User: A tyrosine is the only aromatic residue in the site on this target, a YggU family protein from Aspergillus. How does the starting nanobody sit around it?

Target: MLRLLPQSLPKSASKLTPLYTLYLSCNTKPGARRPLPANASGTITAMRDDKVDVSVSAPPKDGEANTAVRRVFAKVFNTAPSNVEVIRGEKSREKVLRIEDLVLDFGRRELSGEERIEEGLRIVKGKLREHCL

Starting nanobody: QVQLQESGGGLVQAGGSLRLSCAASRSISSMVRLNWYRQPPGMQRELVATISARGTTSYADSVKGRFTISRDRARNTVYLQMNSLKPEDTGVYYCNALELPGNTVELIDYWGQGTQVTVSS

Here is the predicted structure of the unmutated complex.
């Protein structure tokens, strides 16, 4: 599941890039059997239409696994781990993440609110694919 | 399951105000997002306003400064206060709730049946 929603805009900065909230489902695999990249706590191993597969070195029921998953997506979206929360499945292999304060670059295109959501999801999927082994 | 019922629509002159209500059949405390959509005549349904579980709000550019989304958790009700209404605001307004149930990792949408808003010039 990938769901992109608008977030509140700064009132004083009418030309600044608007912020978005992303809901993302992922499936985690503990104790990675495949080599992880050097110094990585986890990595994206597959993308499916409705879920992202993530391999982590920590057990899925451990707080370290949640931290690893948050870092994976913080890196994908070039944001702080504090903007990435595990809102469901903290002790499960199946997790739902909420990514707040997401900045998306639409370039100089004039887009409606609906068009921004559609284009924003394309950008999100592109970033996920770029980080998939 | 959640049932959503909109009310408060009707005919209003341009410059007027309406307050839409959306009553939920049970607690809305498990909802991660509450939304108002509208469908103008002959057009696609569009997101108008959203409120997060933490109370953060956002609005379509066309309604900013005129519309306010709010909720009353004690009454399981979502509101849309619509001020300075324009003929372009005419359409069917839909309440939408996004739930992440406590024992699942699936995000579930619930939709109301809609309420008509007509703004005359």
């Amino acid at each position: 599941m990938l769901r992109l929603l608008p977030q509140s805009l700064p009132k004083s900065a009418s030309k600044l890039t608007p912020l978005y909230t992303l809901y993302l489902s992922c499936n985690t695999k503990p104790g990675a059997r495949r080599p992880l990249p050097a110094n990585a706590s986890g990595t994206i191993t597959a993308m499916r239409d409705d879920k992202v597969d993530v391999s982590v070195s920590a057990p899925p029921k451990d707080g370290e696994a949640n931290t690893a998953v948050r870092r994976v997506f913080a890196k994908v979206f070039n944001t702080a781990p504090s903007n990435v929360e595990v809102i469901r499945g903290e002790k499960s292999r199946e997790k739902v993440l909420r990514i707040e304060d997401l900045v998306l670059d639409f370039g100089r295109r004039e887009l409606s609110g609906e068009e921004r959501i559609e284009e924003g999801l394309r950008i999100v999927k592109g970033k996920l694919r770029e980080h998939c082994l | 399951q959640v049932q959503l019922q909109e009310s408060g629509g009707g005919l209003v002159q341009a410059g007027g105000s309406l307050r839409l209500s959306c009553a939920a059949s049970r607690s809305i405390s498990s909802m991660v997002r509450l939304n108002w959509y509208r469908q103008p005549p002959g057009m696609q349904r569009e997101l108008v306003a959203t409120i997060s579980a933490r109370g953060t709000t956002s609005y379509a550019d066309s309604v900013k400064g005129r519309f306010t989304i709010s909720r009353d958790r004690a009454r399981n009700t979502v509101y849309l206060q619509m001020n300075s209404l324009k003929p372009e605001d005419t359409g069917v307004y839909y309440c939408n709730a996004l739930e992440l149930p406590g024992n699942t990792v699936e995000l579930i949408d619930y939709w109301g049946q809609g309420t008509q808003v007509t703004v005359s010039s």

Advisor: That is target Tyr23, on a strand, and binder Val32 and Leu107 rest against it. The binder's CDR3 loop also reaches target Arg3 and Arg88. Nothing here comes from an experiment: structures and outcomes alike are computed. Numbering runs sequentially along each chain, without an antibody scheme.

User: The first trial edits binder Thr56 to Asp, Leu98 to Gly, Pro101 to Leu and Asp109 to Pro. Leu98 lies against target Arg3 and Leu5, Asp109 forms a salt bridge with Arg3, and the other two only graze the target. Does the variant bind more or less avidly?

Advisor: Far less avidly, by prediction, with no reliable placement on the target. Removing both contacts with Arg3 is a plausible cause, but the four edits cannot be separated.

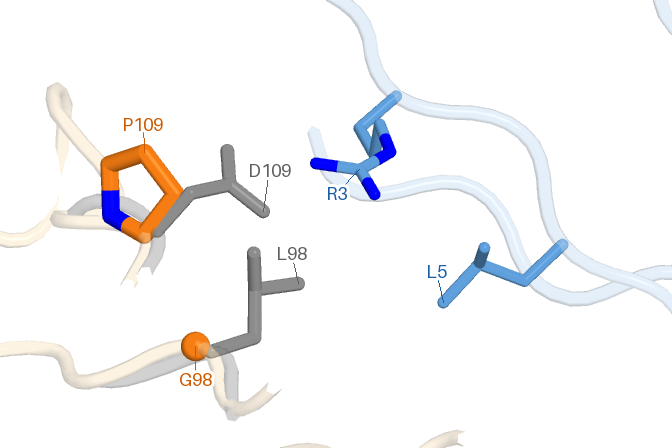
Binder Asp109 to Pro and Leu98 to Gly, with old side chains gray, new ones orange, and target Arg3 and Leu5 blue. Throughout, dashed lines are the polar contacts of just the one model drawn; the text counts only contacts that most of the models share.

User: Binder Leu107 nestles against target Met1, Arg3 and Tyr23. Does Leu107 to Pro improve binding?

Advisor: No, predicted binding declines sharply, and the binder's position becomes uncertain. Proline probably covers less of that patch, and its ring may also distort CDR3.

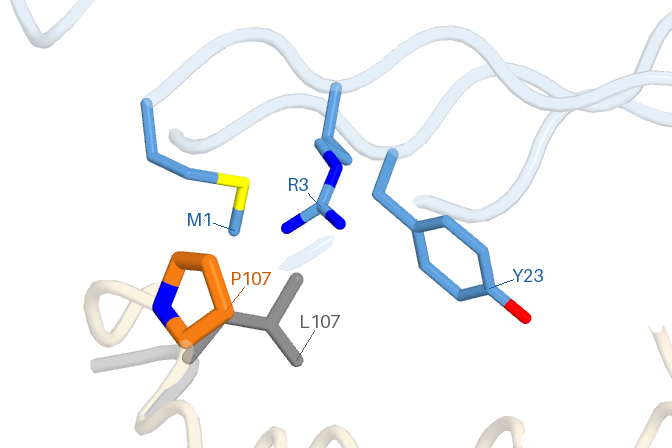
Binder Leu107 to Pro beside target Met1, Arg3 and Tyr23.

User: Where does binder Leu107 to Ser, at that same patch, stand against the starting design?

Advisor: Far behind in predicted binding, again without a dependable pose. Serine lacks proline's backbone restriction, so the two results suggest that leucine's nonpolar bulk is what matters.

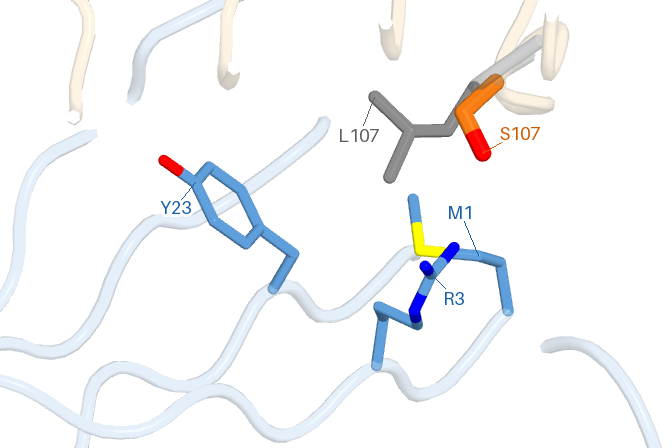
Binder Leu107 to Ser beside target Met1, Arg3 and Tyr23.

User: Binder Leu98 touches target Arg3 and Leu5, while Leu100 lies on target Ile87, Arg88 and Val96, with a backbone hydrogen bond to Arg88. Does pairing Leu98 to Val with Leu100 to Ile sacrifice binding strength?

Advisor: Yes, predicted strength falls, and the new contacts cannot be trusted. Both replacements stay nonpolar but branch closer to the backbone, so shape may matter at one or both positions.

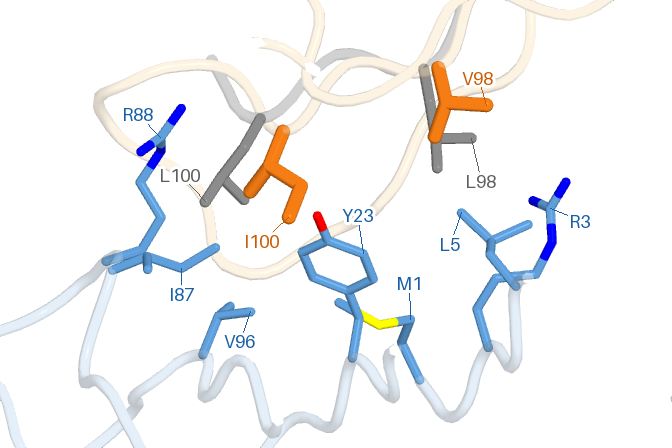
Binder Leu100 to Ile and Leu98 to Val, with target residues including Arg3, Leu5, Ile87, Arg88 and Val96.

User: In CDR1, binder Arg33 leans on target Leu5 and hydrogen-bonds to the backbone of Pro6. Binder Ser58 and Pro101 make only glancing contact. Is binding more or less avid with Arg33 to Lys, Ser58 to Gly, Leu100 to Ala and Pro101 to Phe?

Advisor: Much less avid, the prediction says, and no clear pose emerges. Lysine may miss arginine's hydrogen bond, and alanine offers less packing surface than leucine, though neither edit is isolated.

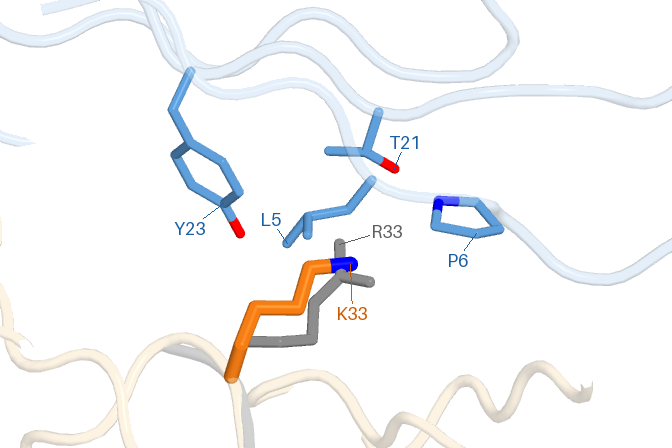
Binder Arg33 to Lys near target Leu5, Pro6, Thr21 and Tyr23.

User: Another trial combines binder Arg33 to Tyr, Ser58 to Asn, Leu107 to Tyr and Asp109 to Glu. Between them, the old residues hold target Met1, Arg3, Leu5, Pro6 and Tyr23. Does binding improve?

Advisor: No, computed binding drops steeply, leaving no credible arrangement. The tyrosines may be too bulky, or glutamate too long for the salt bridge to Arg3.

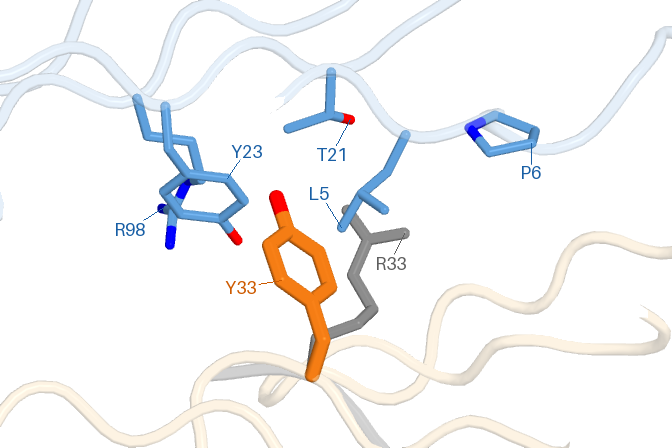
Binder Arg33 to Tyr near target Leu5, Pro6, Thr21, Tyr23 and Arg98.

User: Binder Ser58, in CDR2, just brushes target Pro6, Gln7 and Ser8. Where does Ser58 to Arg stand?

Advisor: Ahead in predicted binding, so it becomes the current lead. Arg58 lies along target Gln7, hydrogen-bonds to it, and forms salt bridges with target Glu100 and Asp101. Its reach and positive charge probably suit that acidic pair. Elsewhere, binder Thr104 gains a backbone hydrogen bond to target Arg88, while binder Leu98 and Val105 lose contact with target Arg3 and Glu94, respectively.

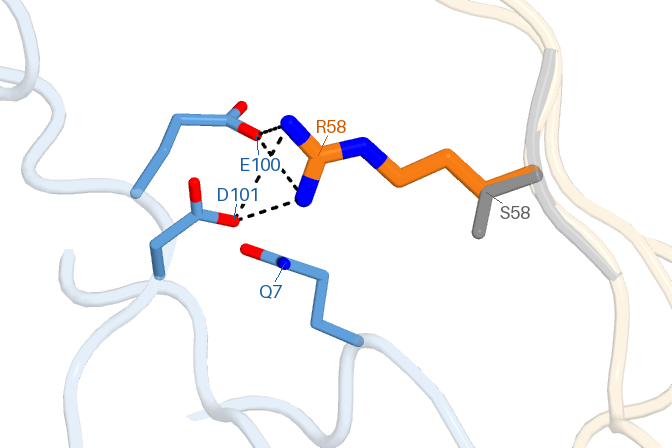
Binder Ser58 to Arg with target Gln7, Glu100 and Asp101.

User: Given those contacts with target Gln7 and the acidic pair, does binder Arg58 to Asn sacrifice strength?

Advisor: Yes, modelled binding weakens. Asn58 merely rests against target Ser8, and the lost salt bridges and hydrogen bond likely explain the drop in this setting.

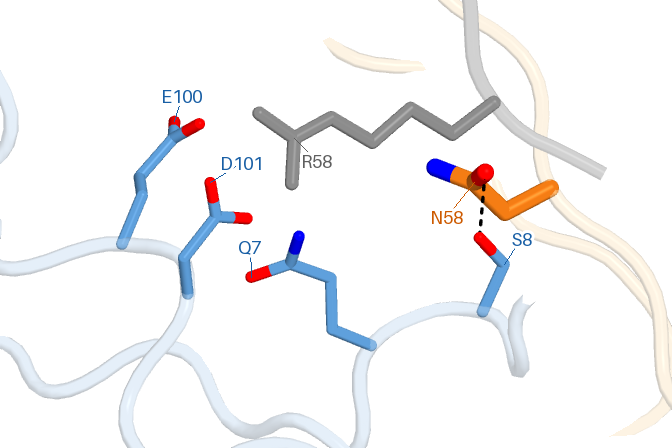
Binder Arg58 to Asn with target Gln7, Ser8, Glu100 and Asp101.

User: Now take binder Arg58 to His, Leu98 to Ile, Gly102 to Glu and Leu107 to Ile. Arg58 holds the acidic pair, the leucines cover target Met1, Arg3, Leu5 and Tyr23, and Gly102 skims target Arg88. More avid or less?

Advisor: Far less avid in the prediction, with no settled pose. Histidine is mostly uncharged, and isoleucine may fit poorly where leucine sits, but any of the four could contribute.

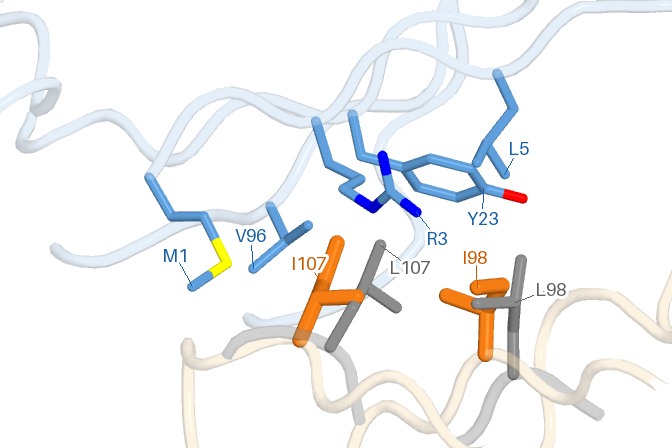
Binder Leu107 to Ile and Leu98 to Ile among target Met1, Arg3, Leu5, Tyr23 and Val96.

User: Binder Asp109 pairs with target Arg3. Does Asp109 to Arg improve on the current lead?

Advisor: No, predicted binding declines greatly, and the complex is uncertain. The edit puts a positive charge beside Arg3, probably turning attraction into repulsion.

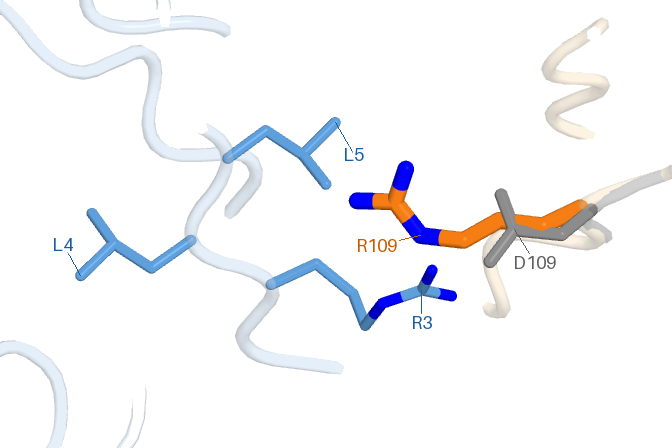
Binder Asp109 to Arg near target Arg3, Leu4 and Leu5.

User: In the current lead, binder Val105 in CDR3 touches target Ser25 and Val96. Where does Val105 to Asn stand?

Advisor: Ahead, as computed, and the edit is carried forward. Asn105 keeps only the contact with Val96, so the contacts do not explain the gain. A polar side chain may simply suit the charged surroundings.

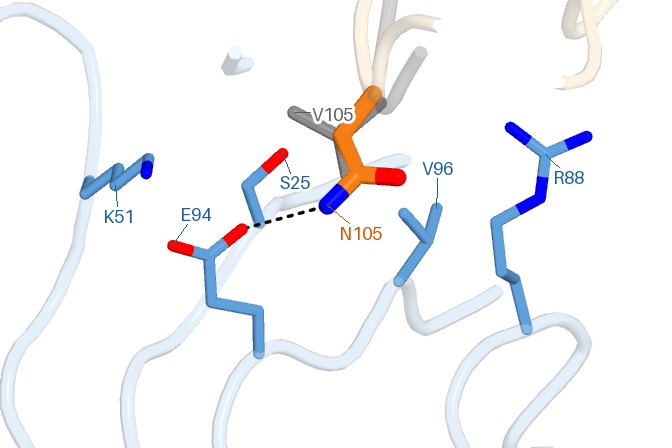
Binder Val105 to Asn with target Ser25, Lys51, Arg88, Glu94 and Val96.

User: Binder Ser52, in CDR2, hardly reaches target Arg98, and binder Pro101 now has a backbone hydrogen bond to target Arg88. Do Ser52 to Asn and Pro101 to Gln sacrifice strength?

Advisor: No, predicted strength improves, and both join the current lead. Asn52 packs against Arg98 and hydrogen-bonds to target Glu100, while Gln101 keeps the backbone bond. Arg88 also gains a hydrogen bond with binder Asn105 and loses the one with Thr104. The longer amide at 52 seems the likelier cause, though it is not tested alone.

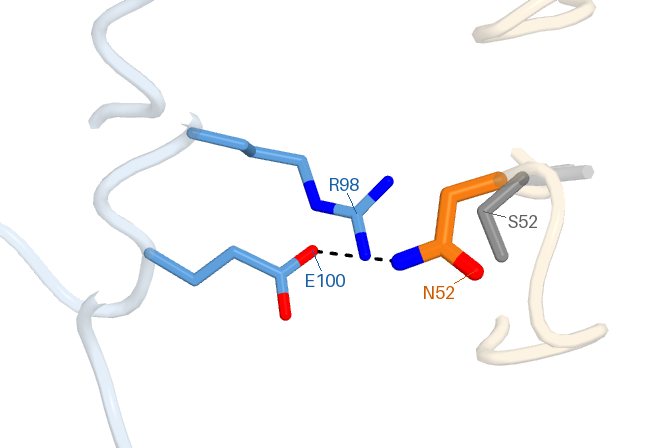
Binder Ser52 to Asn beside target Arg98 and Glu100.

User: Binder Arg54, in CDR2, forms a salt bridge with target Glu85 but sits near the like-charged target Arg98. Binder Gly102 still skims target Arg88. Is binding more or less avid with Arg54 to Lys and Gly102 to Pro?

Advisor: About equally avid, by prediction, so neither is kept. Lys54 preserves the salt bridge without the close approach to Arg98, Pro102 remains marginal, and binder Leu98 gains contact with target Tyr23. Either positive residue appears to serve at 54.

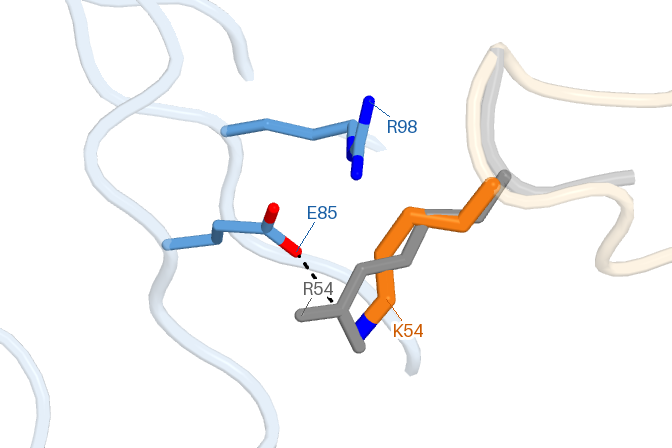
Binder Arg54 to Lys beside target Glu85 and Arg98.

User: Binder Thr50 in CDR2 grazes target Gln7, and binder Glu106 in CDR3 lies near another acid, target Asp50. Do Thr50 to Lys and Glu106 to His improve binding?

Advisor: No, modelled binding falls a long way, with no trustworthy pose. Removing a like-charge pairing might be expected to help, so the old contacts do not explain this. Perhaps lysine lacks room at 50.

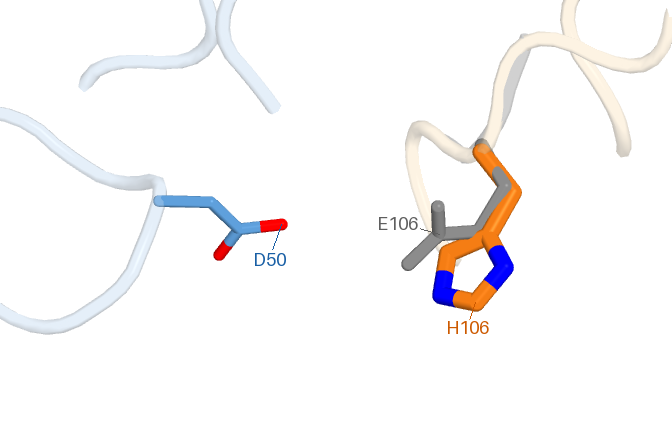
Binder Glu106 to His near target Asp50.

User: Binder Arg33 now hydrogen-bonds to target Thr21 as well as holding Leu5 and Pro6, and binder Gln101 has its backbone bond to target Arg88. Where does Arg33 to Leu with Gln101 to Gly stand?

Advisor: Far behind the current lead in predicted binding. Leu33 only brushes target Leu5 and Tyr23, whereas Gly101 retains the backbone bond. That points to arginine's lost hydrogen bonds, although glycine may loosen the loop and several contacts shift elsewhere.

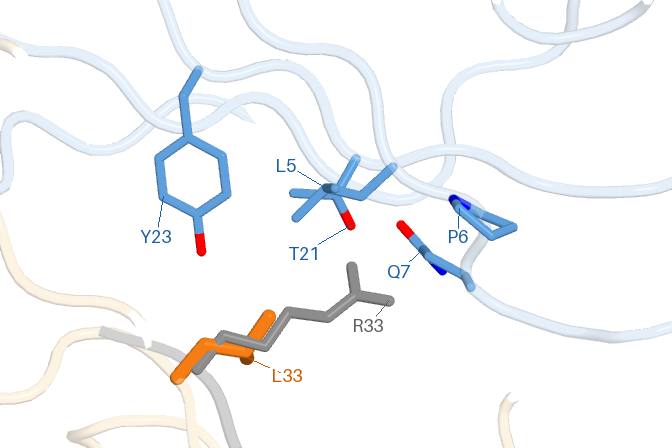
Binder Arg33 to Leu with target Leu5, Pro6, Gln7, Thr21 and Tyr23.

User: Consider binder Ser30 to Asn, Arg58 to Asn, Gln101 to Pro and Gly102 to Pro. Ser30 in CDR1 has no steady contact, Arg58 touches target Gln7 and pairs with target Asp101, and the other two sit by target Arg88. Is strength sacrificed?

Advisor: No, computed strength improves, and all four are carried forward. Asn58 touches Gln7 without the salt bridge, Asn30 makes no steady contact, Pro101 keeps the backbone bond, and Pro102 skims Arg88. Binder Tyr59 and Thr104 gain backbone hydrogen bonds to target Ser8 and Arg88, respectively. Since Arg58 to Asn alone is unfavorable in an earlier design, context seems to matter. The adjacent prolines may stiffen CDR3 helpfully, but no single edit can take the credit.

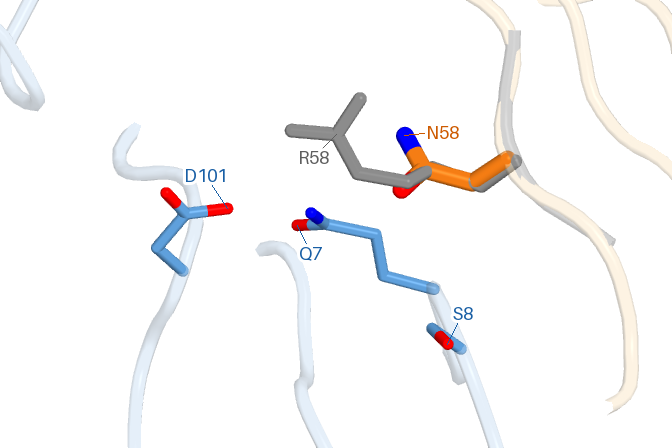
Binder Arg58 to Asn with target Gln7, Ser8 and Asp101.

User: Binder Ala53, in CDR2, scarcely meets target Arg98. Does the Ala53 to Gly variant bind more or less avidly?

Advisor: About equally, as predicted, so alanine stays. Glycine makes the same faint contact, suggesting that the methyl group contributes little.

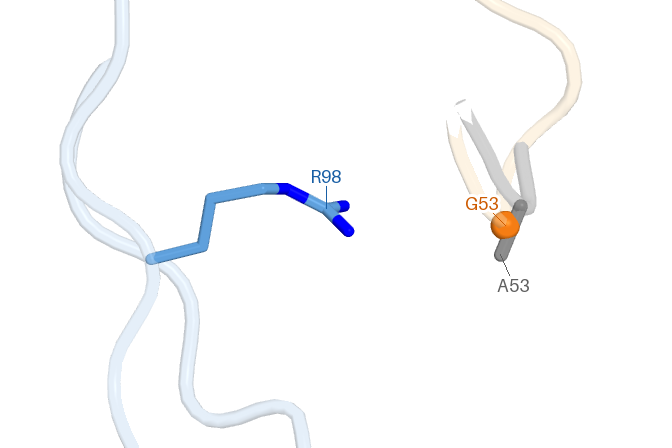
Binder Ala53 to Gly near target Arg98.

User: Which design is best overall?

Advisor: The one carrying binder Ser30 to Asn, Ser52 to Asn, Ser58 to Asn, Gly102 to Pro and Val105 to Asn, with position 101 back at its original proline. Its predicted binding is far better than the starting design's, and its interface is modelled with confidence.

Final nanobody: QVQLQESGGGLVQAGGSLRLSCAASRSISNMVRLNWYRQPPGMQRELVATINARGTTNYADSVKGRFTISRDRARNTVYLQMNSLKPEDTGVYYCNALELPPNTNELIDYWGQGTQVTVSS

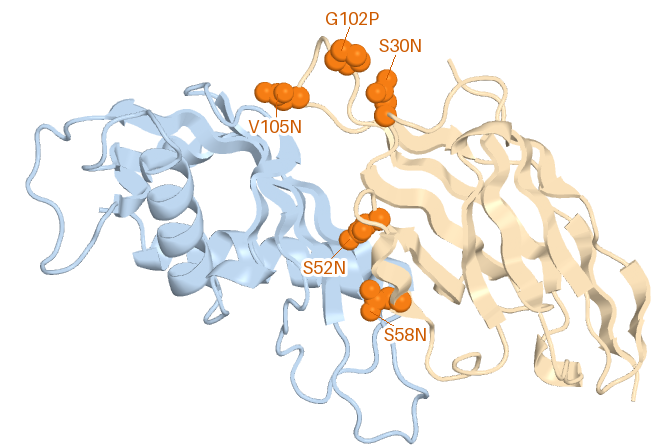
The whole final complex, with the target pale blue, the binder pale orange, and side chains that differ from the start as orange spheres.

User: What does this target want from a binder?

Advisor: The predictions favor a nonpolar core bordered by well-placed polar groups. Single edits support binder Leu107 against target Met1, Arg3 and Tyr23, and an acidic Asp109 opposite Arg3. Combined edits suggest keeping binder Leu98 by target Tyr23, Leu100 on target Ile87, Arg88 and Val96, and Arg33 for its hydrogen bonds to target Pro6 and Thr21.

Around that core, they favor binder Asn105 near target Arg88 and, less certainly, Asn52 near target Glu100 and prolines at 101 and 102. Binder position 54 appears to accept arginine or lysine opposite target Glu85. Position 58 depends on context: arginine helps as a single edit, yet the best design carries asparagine.

They disfavor proline or serine at binder position 107 and a positive charge at 109. Every variant that replaces binder Arg33, Leu98 or Leu100 is also predicted to bind less well, even with similar side chains, though always alongside other edits.